The target was bacterial shikimate kinase, with the sequence: MRIAILGNSGSGKSTLAQWLASTAGAALLDLDTVAWEPGKIAVPRSPEAAAEEVGDFCSRHKKWVVEGCYAGLVSITFARDPLLVFLNPGEEQCVANCQSRPWEPHKYSSQTEQDERLAFLLSWVRQYYSRQGDMSLDGHRECFATYAGQKVEVTAKPRLDPPAPEVLAWLR

The starting minibinder had the sequence: MSEGFVELIREIAFYILEELAGNPDAQARAQRIFEELNRDPEGDDVDELLDRLERLIESSPKASEMRAQYEILRAIFESIARR

All structures and binding effects were predicted by computation, and none was measured experimentally.

The first trial combined E3D, R10M, I12L and Q31F. Binder E3 had formed a backbone hydrogen bond with target K107, while R10 lay against target W36 and I41 and hydrogen-bonded to the K40 and I41 backbone. I12 and Q31 touched target W124 and P44, respectively. Adding these changes was predicted to weaken binding, so the starting sequence remained the working design. L12 kept W124 and F31 spread over target V43, P44 and R45, but M10 retained only W36 and the binder's N-terminus lost contacts. Those losses may have outweighed the gains.

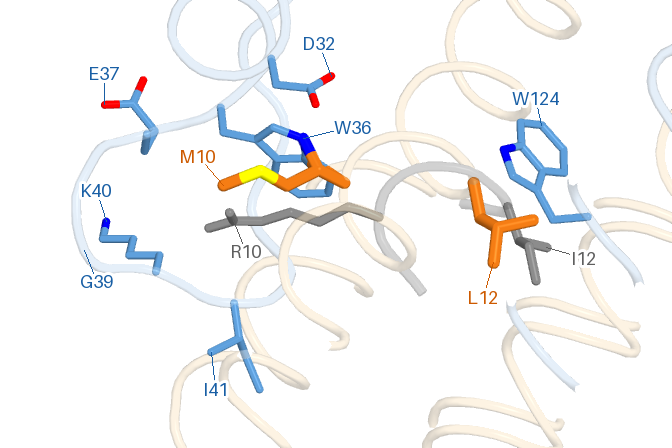
R10M and I12L near target W36, I41 and W124, with old side chains in gray, new ones in orange and target residues in blue. The close-ups each come from a single predicted structure, whose polar contacts are dashed; a bond that most other predictions lack is treated as absent in the text.

Trial 2 made the single change L8Q in helix 1, where the leucine had rested against target F120, L121 and W124. Carrying L8Q, the binder formed a far weaker predicted interaction than the working design. The glutamine touched F120 and hydrogen-bonded to its backbone but lost L121 and W124, suggesting that a polar amide was a poor substitute on this hydrophobic patch.

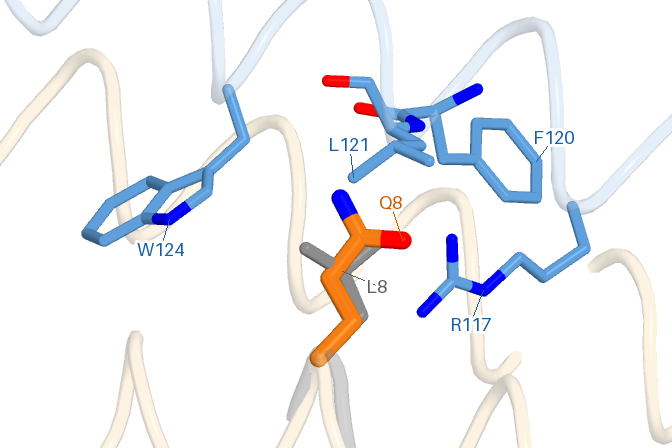
L8Q beside target F120, L121 and W124.

Trial 3 introduced E3G, F5Y, E7Y and E35Y. Binder E3 had contacted target K107, F5 had lain against target E113, R117 and F120, E7 had formed salt bridges with target K107 and R117, and E35 had touched target V43. The model indicated impaired binding. Y5 hydrogen-bonded to R117 and Y35 kept V43, but G3 and Y7 only grazed the target. The lost salt bridges and N-terminal contacts were plausible causes, though no change was isolated.

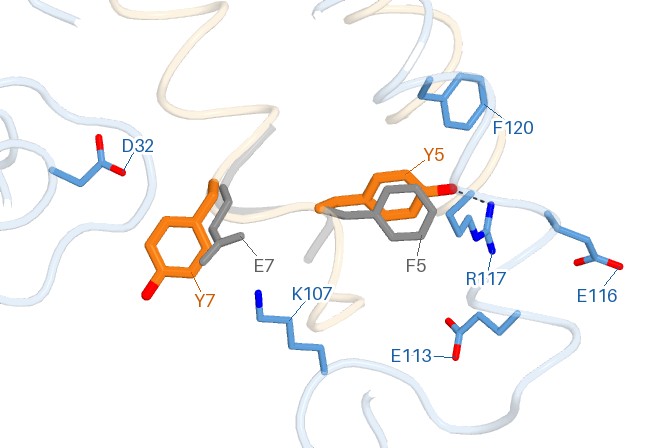
F5Y and E7Y with target D32, K107, R117 and F120.

Trial 4 tested R10K, replacing the arginine that lay on target W36 and I41 and bonded to the nearby backbone. The change was expected to make binding about the same and was not kept. Lysine preserved the packing without the hydrogen bonds, which implied that those bonds contributed little.

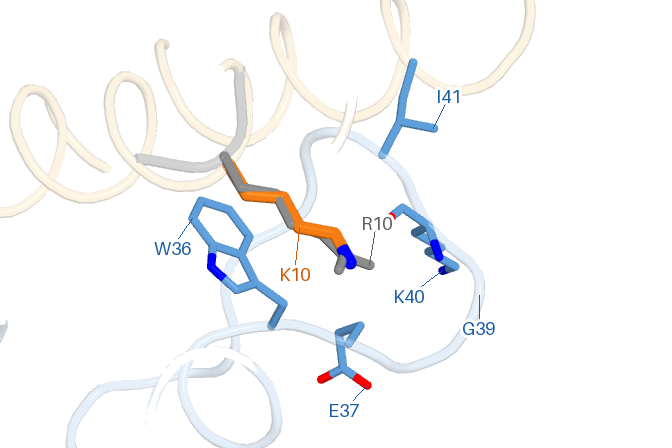
R10K next to target W36, K40 and I41.

Trial 5 combined G4E, E11V, I72R and S79M. The backbone of binder G4 had bonded to target K107 and R117, and E11 had hydrogen-bonded to target S9 and W124. In helix 4, I72 had touched target S123, W124 and Q127, and S79 had met target E116 and F120. This variant's modelled interaction was far weaker than that of the working design. It could not be placed reliably on the target, so contacts offered no explanation.

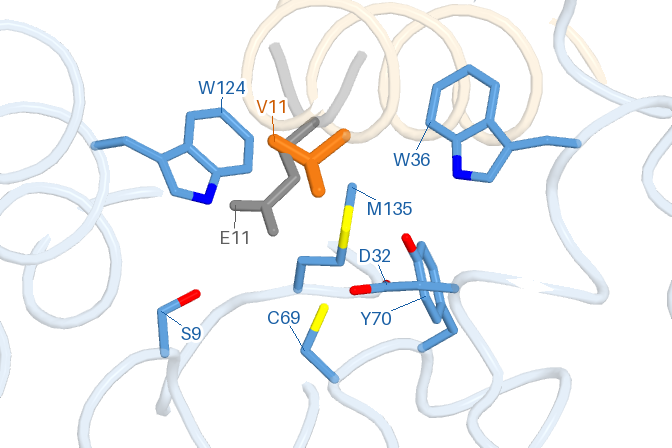
E11V among target S9, D32, W124 and M135.

Trial 6 applied S79T to the serine that hydrogen-bonded to target E116 and touched F120. Predicted binding was essentially unaltered, and serine was retained. Threonine kept the F120 contact but not the hydrogen bond, which therefore appeared dispensable.

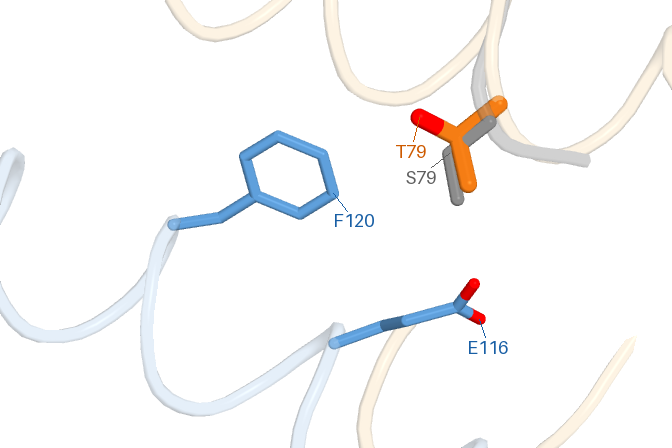
S79T alongside target E116 and F120.

Trial 7 introduced S2N, L8Y, I9W and I76W. Binder S2 had contacted target Y108 and E113, L8 had occupied the hydrophobic patch, and I9 and I76 had touched target I41 and F120, respectively. Adding these changes was predicted to make binding far weaker. No dependable binding pose emerged. The three large aromatic side chains may have crowded the interface, but their effects could not be separated.

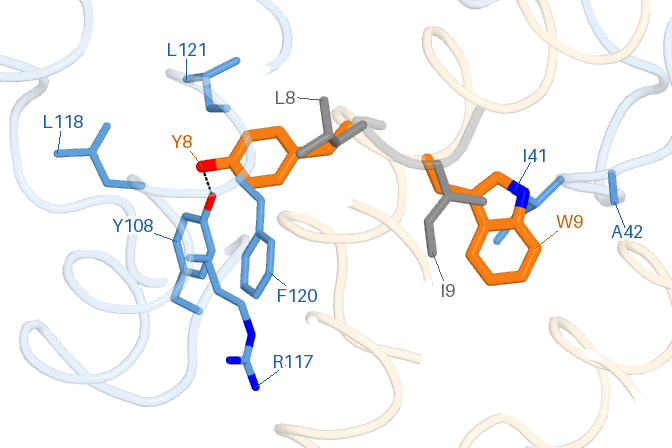
L8Y and I9W near target I41, R117, F120 and L121.

Trial 8 tested L8F alone, again replacing the leucine against target F120, L121 and W124. With phenylalanine there, the computed interaction was far weaker than that of the working design, and the binder's placement was uncertain. Together with L8Q, this suggested that the site required leucine's size and shape as well as its hydrophobicity.

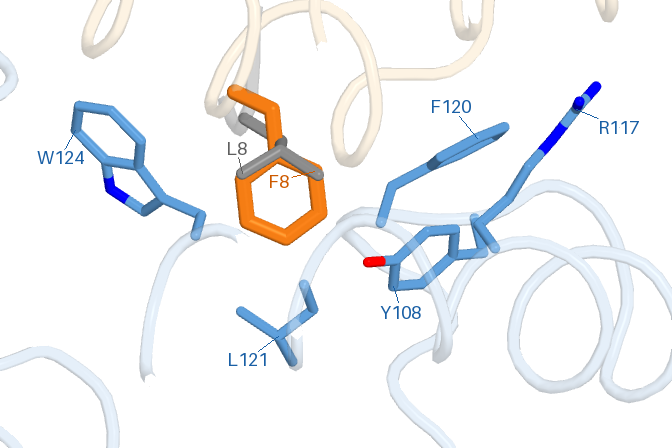
L8F facing target F120, L121 and W124.

Trial 9 combined F5I, E11V, A75V and R83F. Binder F5 and A75 had both touched target F120, E11 had bonded to target S9 and W124, and R83 had formed salt bridges with target E113 and E116. The model reported severely impaired binding and gave no trustworthy arrangement of the complex. E11V was shared with trial 5, which cast suspicion on it without establishing it as the cause.

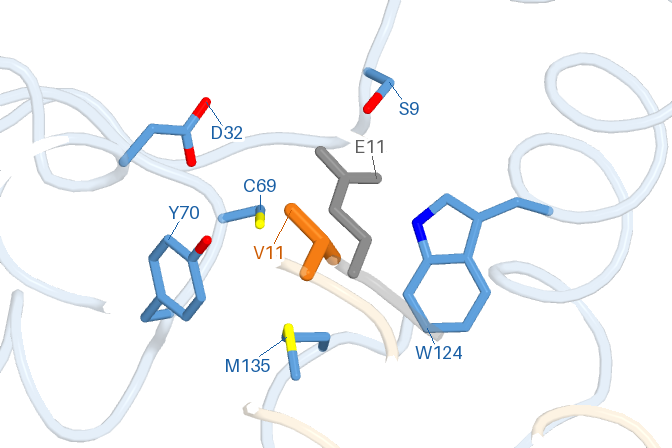
E11V with target S9, C69, Y70, W124 and M135.

Trial 10 made the change F14W in helix 1, where phenylalanine had contacted target A35, W36, Y70 and M135. Adding F14W was predicted to tighten binding, and the variant became the working design. Tryptophan gave up W36, kept the other partners and reached target S46, P47, A50 and L73. Its larger ring system probably filled this mostly nonpolar site more completely.

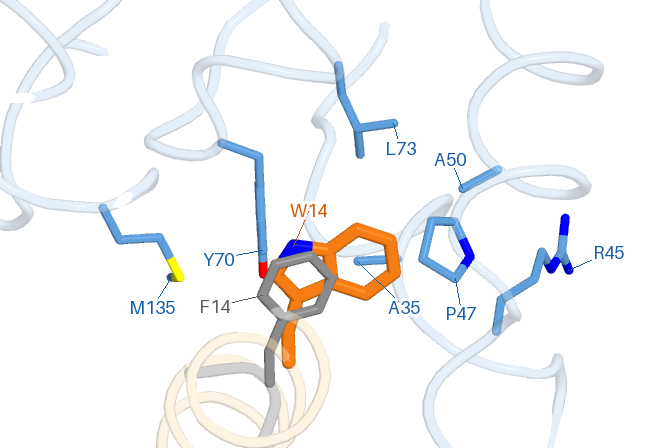
F14W amid target A35, P47, Y70, L73 and M135.

Trial 11 added Q31H, N38Y, Q69F and I72M to that design. Binder Q31 and N38 had hydrogen-bonded to the target backbone at P44 and I41, respectively. Q69 had bonded to target Q127 and touched W124 and R131, and I72 had rested on target S123 and W124. The resulting interaction was predicted to be far weaker than the working design's. H31 and M72 preserved their predecessors' contacts, but Y38 only brushed target A42 and F69 lacked the Q127 bond. Either loss could have contributed.

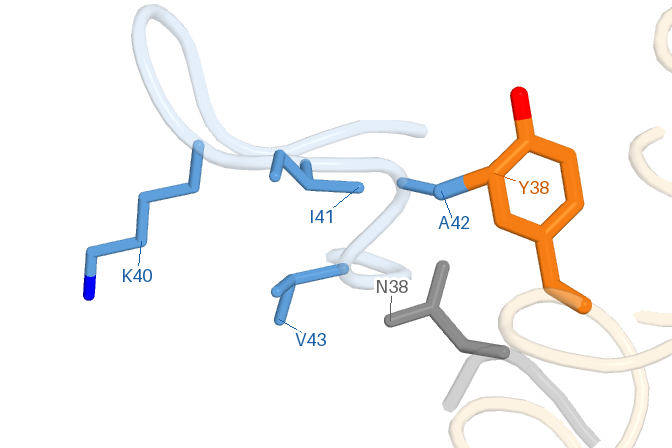
N38Y beside target K40, I41, A42 and V43.

Trial 12 introduced S2D, E35I, A68V and A75V. Binder S2 had engaged target Y108 and E113, E35 and A75 had touched target V43 and F120, respectively, and A68 had scarcely reached target Q127. Modelled binding was impaired. The binder shifted on the target, with D2 near target E104, V75 reaching target L121, and F5 leaving target E113 and R117 for W103. Repulsion between the acidic groups or the extra bulk at position 75 may have disturbed the fit.

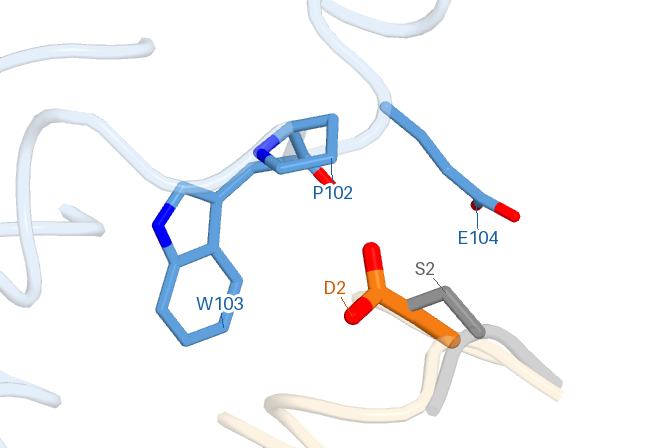
S2D near target P102, W103 and E104, with the old binder overlaid on the new pose.

Trial 13 combined R10Q, E11D, E18Y and Q31D. Binder R10 had contacted target W36 and K40, E11 had bonded to target S9 and W124, E18 had grazed target P47, and Q31 had bonded to the backbone of target P44. These changes were expected to weaken binding. Q10 kept W36 and Y18 met target D134, but D31 lost the P44 bond, and D11 bonded to target Y70 in place of S9 and W124. Aspartate may have been too short to reach those partners, although its effect was not isolated.

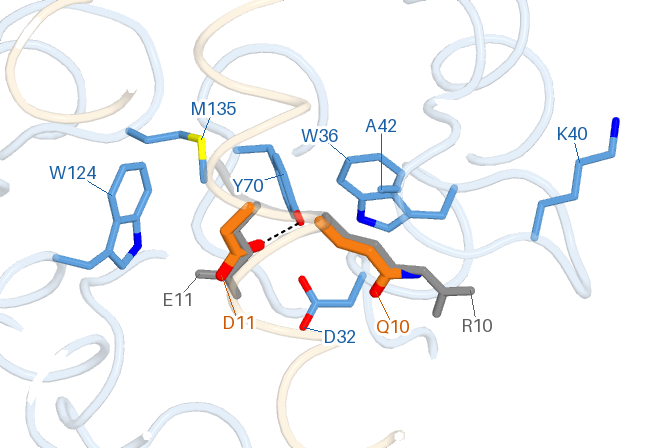
E11D and R10Q with target D32, W36, Y70 and W124.

Trial 14 tested G4K, E7L, L8D and I72F. Binder G4 had bonded to target R117, E7 had paired with target K107 and R117, and L8 and I72 had both lain against target W124. Carrying these changes, the binder formed a far weaker computed interaction than the working design, with no reliable pose. Placing a charge on the hydrophobic patch through L8D was one likely cause, consistent with the other variants at that position.

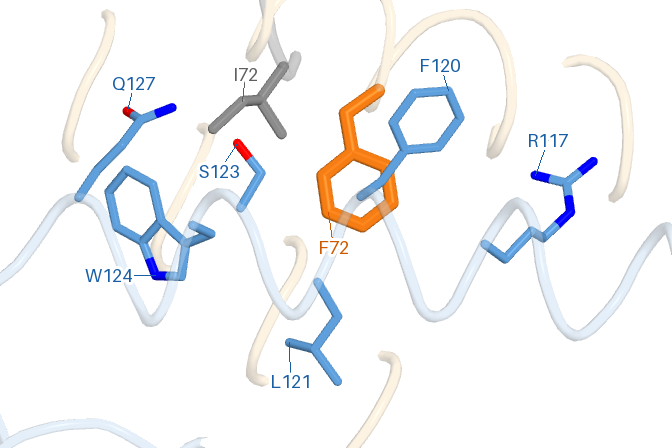
I72F near target F120, S123, W124 and Q127.

Trial 15 introduced E19Q, E35Q, E65R and Q69S. Binder E19 had made marginal contact with the target's Q132–D134 loop, as had E65 with Q132. E35 had touched target V43, and Q69 had engaged target W124, Q127 and R131. The model indicated improved binding, and all four changes entered the working design. R65 settled against Q132, S69 kept the Q127 hydrogen bond, Q35 kept V43 and Q19 stayed peripheral. The unchanged binder E18 gained contact with target G133 and D134, including a bond to the D134 backbone. Reduced negative charge may have let the binder approach this loop, but no single change could be credited.

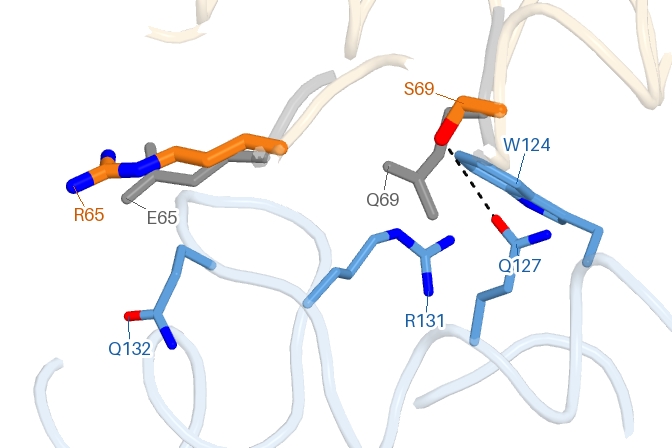
Q69S and E65R beside target W124, Q127, R131 and Q132.

Trial 16 combined I12S, L17Q, E18K and I72T. Binder I12 and I72 had both rested on target W124, L17 had lightly touched target P44, and E18 had held target G133 and D134. Adding these changes was predicted to make binding far weaker. The pose was too uncertain to assign contacts. Replacing three hydrophobic residues with polar ones may have reduced packing around W124 or destabilized the binder itself.

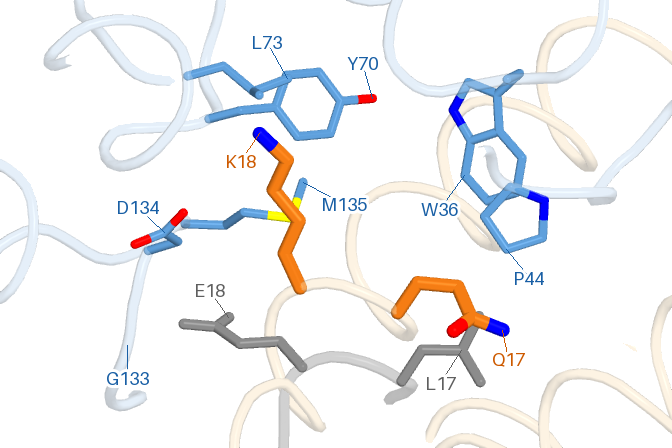
E18K and L17Q near target P44, G133 and D134, with the variant overlaid on the earlier design's pose.

Trial 17 made the change A68G, at an alanine in only slight contact with target Q127. The variant's predicted interaction roughly matched that of the working design, and alanine was kept. The glycine backbone hydrogen-bonded to Q127, apparently with little net benefit.

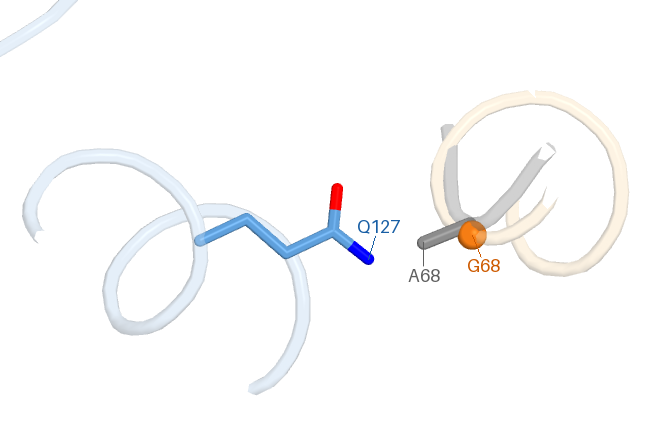
A68G next to target Q127.

The best design came from trial 15 and carried F14W, E19Q, E35Q, E65R and Q69S. It was predicted to bind far better than the starting design, and its sequence was: MSEGFVELIREIAWYILEQLAGNPDAQARAQRIFQELNRDPEGDDVDELLDRLERLIESSPKASRMRASYEILRAIFESIARR

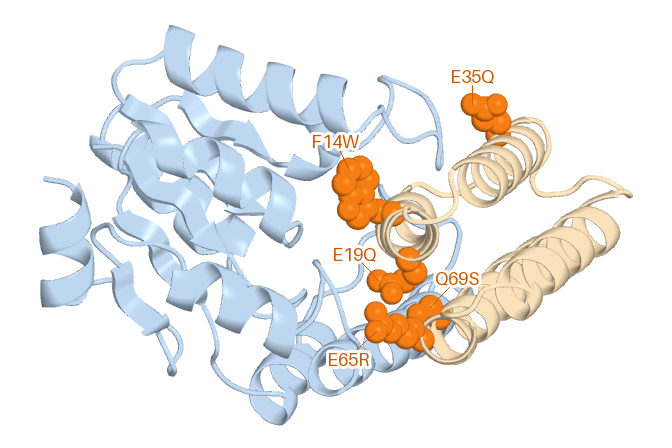
The whole final complex, with the target in pale blue, the binder in pale orange and side chains that differ from the start as orange spheres.

Overall, the predictions favored a binder whose helices 1 and 4 covered target F120, L121 and W124 with closely fitted nonpolar side chains, supplied by F5, L8, I12, I72, A75 and I76. Single changes gave the clearest preferences: leucine at binder position 8, where both a polar and an aromatic replacement were heavily penalized, and tryptophan at position 14, against target A35, Y70, L73 and M135.

Around this core, grouped changes more tentatively favored keeping binder E11 within hydrogen-bonding reach of target S9 and W124, and the N-terminal S2, E3 and G4 against target K107, E113 and R117. They also favored a less acidic surface facing the target's Q132–D134 loop, with arginine at binder position 65 and a side chain at 69 able to bond to target Q127. R10K, S79T and A68G were tolerated without predicted gain. The predictions disfavored replacing L8, as well as combinations that put bulky or polar groups into the hydrophobic core or removed the polar contacts at position 11 and the N-terminus.